Scientist: Which surface does this minibinder cover on its target, a DUF7793 domain-containing protein from Saprospira grandis?

The target sequence is: MNLKELGQVGPTIYYLRKDGVIHTVTTDPQAIQLDLMIANFEFIKQLAIERKQALRMLTDFSGSQKMGKAERDFLKSEQMKTYAPYILGTALVTPNFLSRMIGNFVMSVSTNNHNVKLFGQEEQAVHWLLQLPSRIV

The starting binder is: NSDEERAKLISKLIMAKLQLSALREMLRILKENGDEGDEENISIVEQAIAVVEDIIEDLEKAL

Backbone model:
Amino acid sequence: MNLKELGQVGPTIYYLRKDGVIHTVTTDPQAIQLDLMIANFEFIKQLAIERKQALRMLTDFSGSQKMGKAERDFLKSEQMKTYAPYILGTALVTPNFLSRMIGNFVMSVSTNNHNVKLFGQEEQAVHWLLQLPSRIV
Amino acid sequence: NSDEERAKLISKLIMAKLQLSALREMLRILKENGDEGDEENISIVEQAIAVVEDIIEDLEKAL
Repeated sequence: MNLKELGQVGPTIYYLRKDGVIHTVTTDPQAIQLDLMIANFEFIKQLAIERKQALRMLTDFSGSQKMGKAERDFLKSEQMKTYAPYILGTALVTPNFLSRMIGNFVMSVSTNNHNVKLFGQEEQAVHWLLQLPSRIV
Repeated sequence: NSDEERAKLISKLIMAKLQLSALREMLRILKENGDEGDEENISIVEQAIAVVEDIIEDLEKAL
């Protein structure tokens, strides 16, 4: 069905679902670049402020997108922490079982996560996101 | 509680080191097999190794 398009940052388009979940679609996935990563987090912050609510993020995840040291360092950075209040959680949907197993393990041992989980099915991802308590921003 | 926090960090470090060993063995097997689909999985495991190495470094610095 038709989702409401909220905007686009580079190749990533943001849609509002009827259930309030923000669904992102990347039309030309490539290696993750730091400047685009930051631009996306700035858009997420602005969107959460406009909606007065931290966002429930749903993302299709290919599992093979590469992230370099700079991107990994940013995710642990103080700058990244400034975006955390605007995100209730992020569900990554991927068909790759290995990616899900490894990704969820990595999240379990990290202290710098943004409440991120990986799922094989969109329905499970949405269900998890909707269980998260709302947060006014 | 400093002792409890240290014990949690040591537990995470042990788990991360075990996972790193398992990931390295998985990577070796994937590279030996040479199956068509293995390049995606090789990339996933290589990226996971890099992330787990970062986590281990951070945990060791915190201890």

Colleague: It covers a largely hydrophobic helical stretch, including the target's L98, I102, F105 and V109. Beside that lie a target loop around G63 to M67 and the positively charged K69, R72 and K76. Two binder helices face this surface. Every structure and outcome here is computed by prediction, not measured.

Scientist: Might the S43I/A50I variant be expected to bind more poorly than the starting design?

Colleague: No, it should bind better, so it becomes the parent sequence. Both edits sit in the binder's second helix. S43 only brushes the target's S64 and K66, whereas I43 rests against S64. Position 50 hardly reaches the target's R72 either way. Elsewhere, the binder's K12 and I44 gain contacts, while its Q47 loses hydrogen bonds to the target backbone. Extra packing may outweigh that loss, but neither edit can be credited alone.

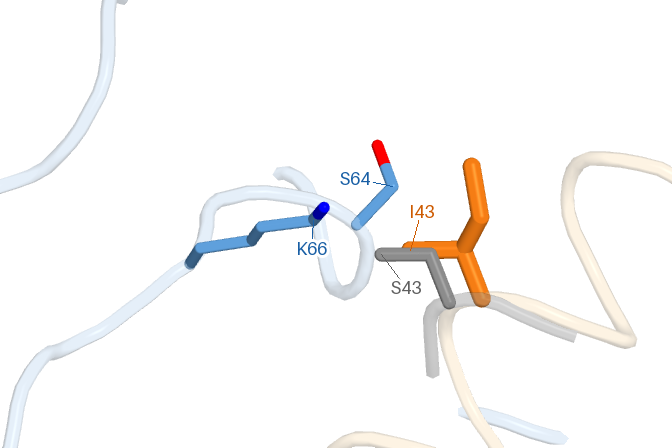
S43I is shown near the target's S64 and K66, with the old side chain gray, the new one orange and target residues blue. Throughout, dashed lines are the polar contacts of just the one model drawn; the text counts only contacts that most of the models share.

Scientist: Does N1M tend to improve or spoil binding?

Colleague: Neither, by the prediction. At the binder's N-terminus, neither asparagine nor methionine keeps a steady hold on the target, so the added hydrophobic surface has no evident partner.

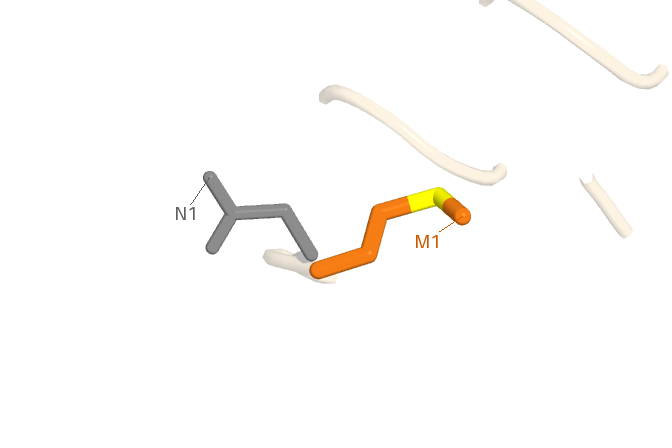
N1M is shown, with no target residue close enough to draw.

Scientist: Is L23I likely to make the binder stickier?

Colleague: No, binding is likely unchanged. In the first helix, L23 lies against the target's I102. Isoleucine branches closer to the backbone and only grazes that residue, but the lighter contact has no apparent cost.

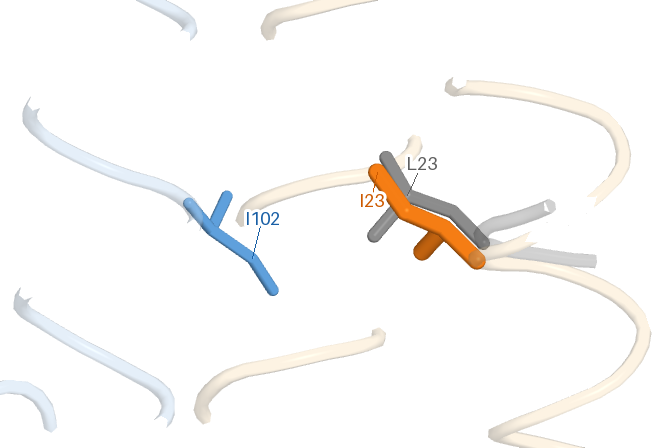
L23I is shown beside the target's I102.

Scientist: Would Q47E make the binder better?

Colleague: Probably not; predicted binding looks unchanged. Both side chains lean from the second helix onto the target's K66. Glutamate could in principle pair with that lysine, but no salt bridge appears.

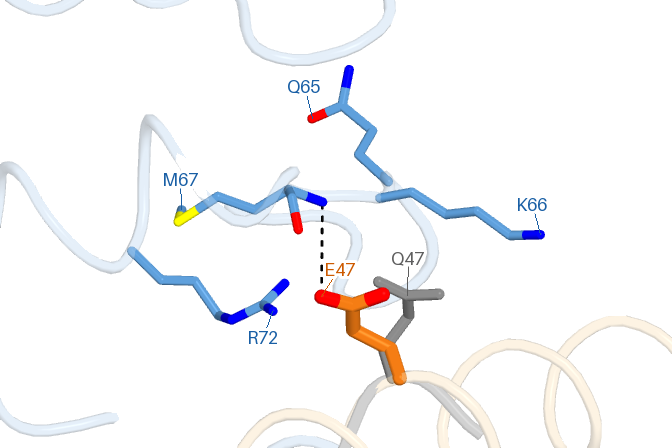
Q47E is shown with the target's Q65, K66, M67 and R72.

Scientist: Would the M15K variant outcompete the parent sequence for the target?

Colleague: Plausibly not; they look evenly matched in the prediction. M15, in the first helix, touches the target's F105 and V109. Lysine keeps only F105, perhaps through the hydrocarbon part of its side chain.

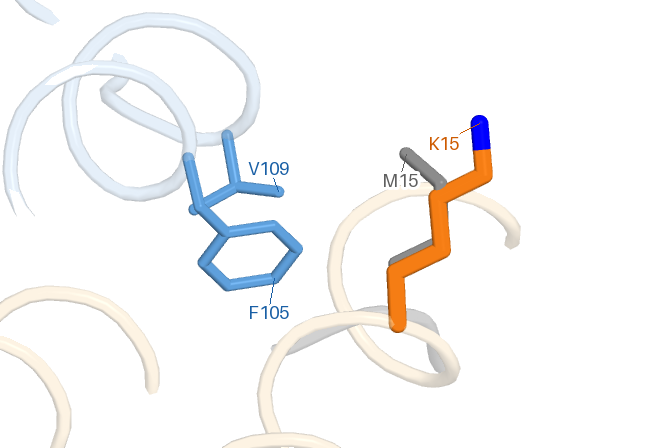
M15K is shown near the target's F105 and V109.

Scientist: Is Q47N a gain or a loss for binding?

Colleague: It is predicted to be a wash. The shorter amide trades packing against the target's K66 for hydrogen bonds to the backbone of G63 and Q65. Such bonds replace ones made with water, which may be why they add so little.

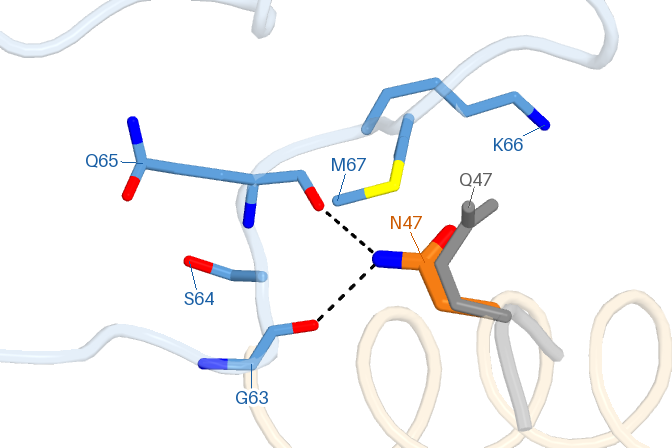
Q47N is shown along the target's loop from G63 to M67.

Scientist: Might N41V be expected to weaken binding?

Colleague: Yes, poorer binding is expected. N41, in the second helix, hydrogen-bonds to the target's N96 and sits against L98. Valine's side chain cannot make that bond, which may explain the loss. The variant has no reliably predicted placement on the target, so its contacts are unknown.

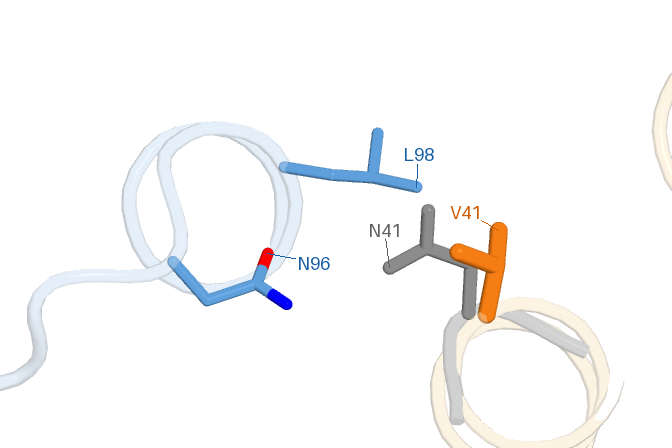
N41V is shown with the target's N96 and L98.

Scientist: Does V45W tend to help or harm binding?

Colleague: It harms it, according to the prediction. V45, also in the second helix, sits at the fringe of the target's L98 and I102. Tryptophan may be too bulky for that space, though the modelled complex is too uncertain to show a clash.

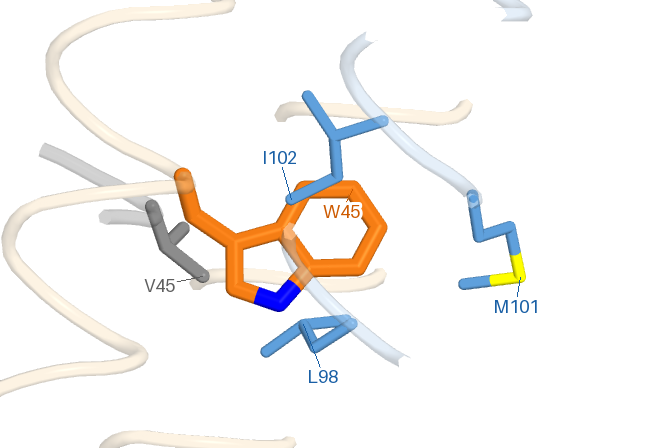
V45W is shown with the target's L98, M101 and I102.

Scientist: Is M15G likely to make the binder stickier?

Colleague: No, it is likely unchanged. Glycine gives up the target's V109 and scarcely meets F105, and the binder's I55 loses touch with the target's S110. Since removing the whole side chain is tolerated, methionine's contacts seem dispensable.

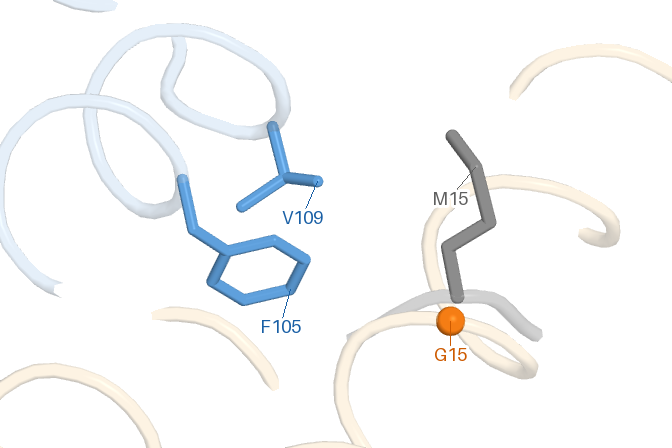
M15G is shown near the target's F105 and V109.

Scientist: Would M15Q improve the binder?

Colleague: Probably not; the prediction looks much the same. Like lysine, glutamine keeps the target's F105 and lets go of V109. Position 15 appears to accept hydrophobic, charged, polar and tiny residues alike.

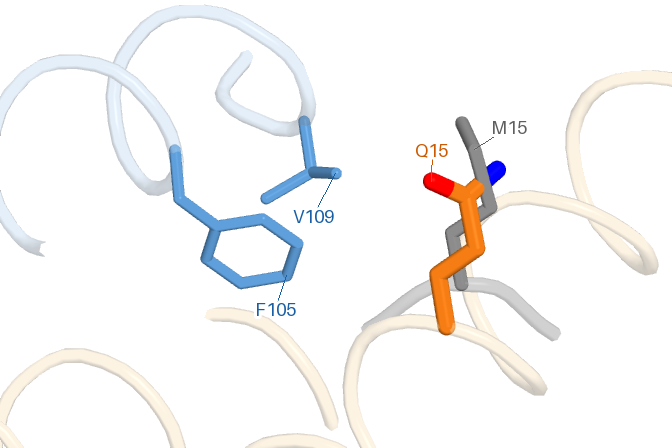
M15Q is shown near the target's F105 and V109.

Scientist: Would the Q19F variant outcompete the parent sequence?

Colleague: Yes, it is predicted to, and the edit is carried forward. Q19, in the first helix, lies against the target's F105 alone, while phenylalanine spans both I102 and F105. An aromatic ring probably covers these nonpolar side chains better than an amide does, even though the binder's I44 loses contact with the target's S64.

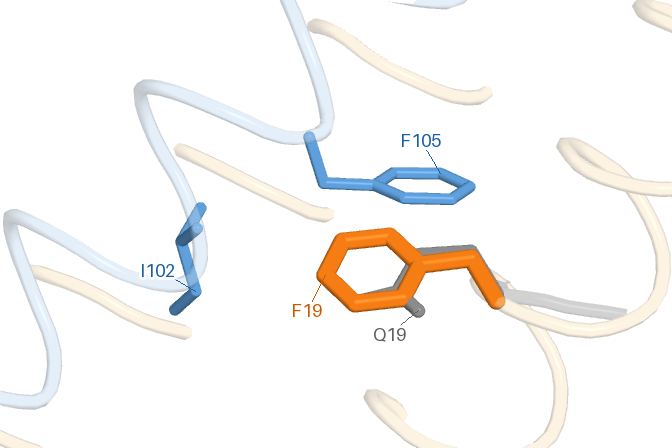
Q19F is shown with the target's I102 and F105.

Scientist: Is L23M a gain or a loss?

Colleague: It is a predicted gain, and it joins the parent sequence. Leucine and methionine both rest on the target's I102, so the contacts don't explain the difference. A flexible, unbranched chain may fit there more comfortably than leucine or isoleucine, though isoleucine was compared before F19 was present.

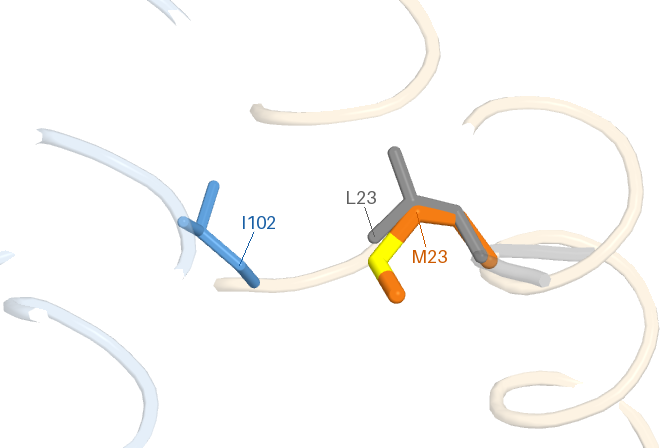
L23M is shown beside the target's I102.

Scientist: Might the A48G variant be expected to bind more poorly?

Colleague: No, it should bind better, and this edit is kept too. A48, in the second helix, presses on the target's I102, which glycine barely reaches. Meanwhile the binder's I55 picks up the target's V106. Glycine usually costs helix stability, but removing the methyl group may let this helix settle more snugly on the target.

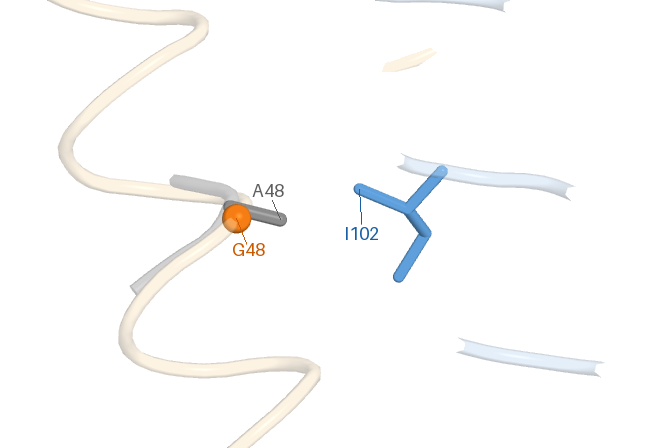
A48G is shown beside the target's I102.

Scientist: Does the reversal F19Q tend to improve or spoil binding?

Colleague: It is predicted to spoil it. Glutamine keeps the target's F105 but loses I102, and a new contact between the binder's I50 and the target's R72 does not compensate. This supports the idea that the ring helps by covering both hydrophobic residues.

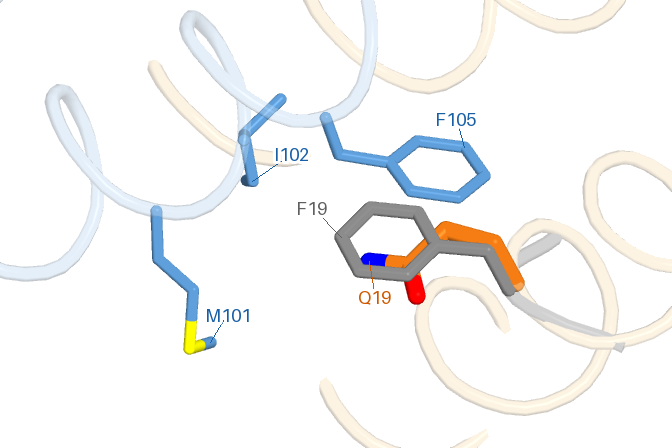
F19Q is shown with the target's M101, I102 and F105.

Scientist: Is F19N likely to make the binder stickier?

Colleague: No, it is likely far less sticky. Asparagine also touches only the target's F105, and the binder's M15 loses its contact with that residue. Being polar and shorter than glutamine, asparagine presumably covers this hydrophobic patch even less well.

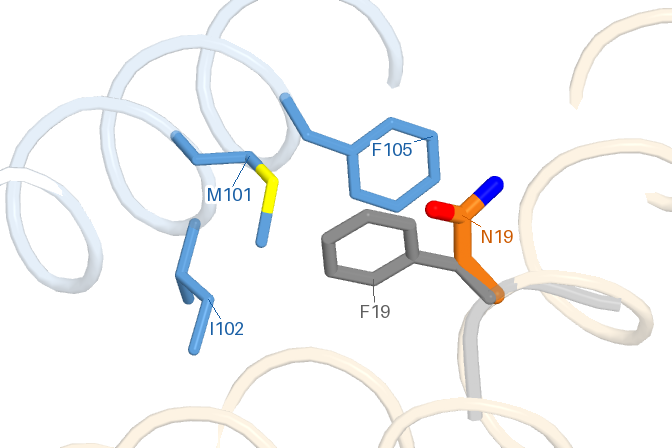
F19N is shown with the target's M101, I102 and F105.

Scientist: Would A16G/I55V make the binder better?

Colleague: Probably not; predicted binding is about level. Position 16, in the first helix, just skims the target's F105 before and after. In the second helix, I55 meets the target's V106, S110 and V109, while valine retains only V109. The binder's F19 also gains the target's M101. The edits could be individually neutral or could offset each other.

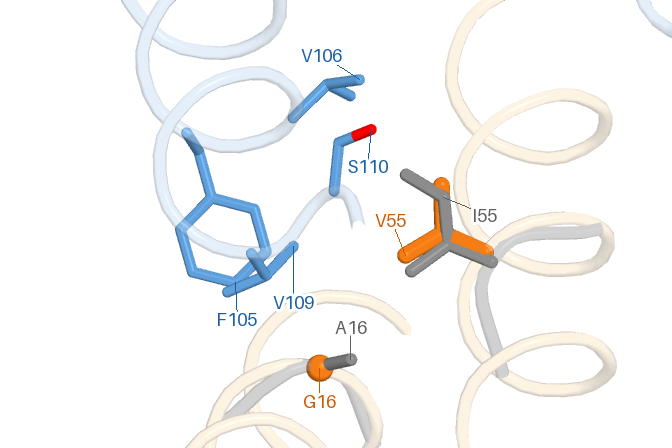
A16G/I55V is shown with the target's F105, V106, V109 and S110.

Scientist: Would the I55G variant outcompete the parent sequence?

Colleague: No, it is expected to lose. Glycine makes no lasting contact where isoleucine meets three target residues, although the binder's I50 gains the target's R72. Taken with the valine variant, this suggests that position 55 needs enough hydrophobic side chain to reach the target's V109.

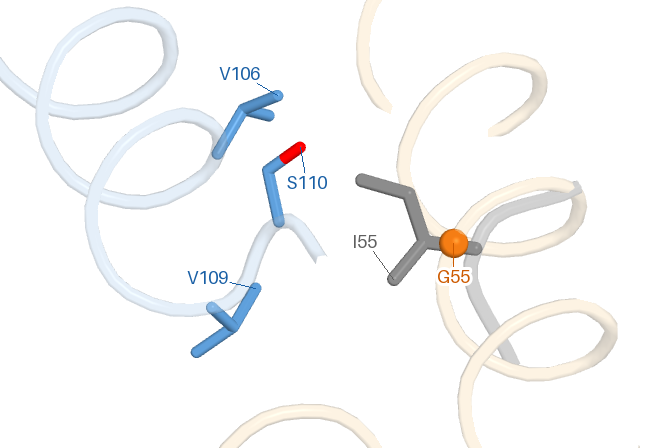
I55G is shown with the target's V106, V109 and S110.

Scientist: Is I44F a gain or a loss?

Colleague: It is predicted to be a large loss. I44, in the second helix, nestles against the target's G63, N96 and L98. Phenylalanine keeps G63 but swaps the other two for F61, S99 and I102. The binder's I43 gains the target's K66, while its I55 loses V106. The ring may shift the helix out of its best fit despite finding new partners.

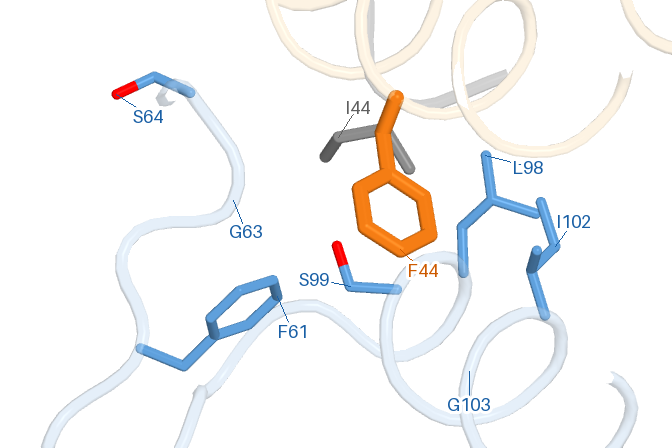
I44F is shown with the target's F61, G63, S64, L98, S99, I102 and G103.

Scientist: Which design is best overall?

Colleague: The one carrying Q19F/L23M/S43I/A48G/A50I. It is predicted to bind far better than the starting design, and its interface is modelled with confidence.

Its sequence is: NSDEERAKLISKLIMAKLFLSAMREMLRILKENGDEGDEENIIIVEQGIIVVEDIIEDLEKAL

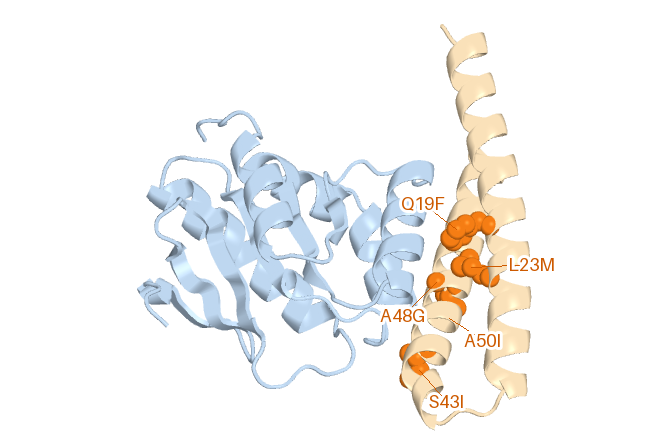
The whole final complex is shown, with the target pale blue, the binder pale orange and side chains that differ from the start as orange spheres.

Scientist: What does this target want from a binder?

Colleague: The predictions favor close hydrophobic cover of its helical stretch. In the binder's first helix, that means phenylalanine at 19 across the target's I102 and F105, with methionine at 23 beside I102. In the second, they favor isoleucine at 44, glycine at 48 facing the target's I102, and an aliphatic side chain at 55 reaching V109. The isoleucines at 43 and 50 are supported only as a pair.

They also favor keeping the binder's N41, which hydrogen-bonds to the target's N96. The binder's D54 and D58 form salt bridges with the target's R72 and K76, though no variant tests their worth. Binder positions 1, 15 and 47 tolerate every replacement tried.

The predictions argue against polar amides at 19, valine at 41, bulky aromatics at 44 or 45, and removing the side chain at 55.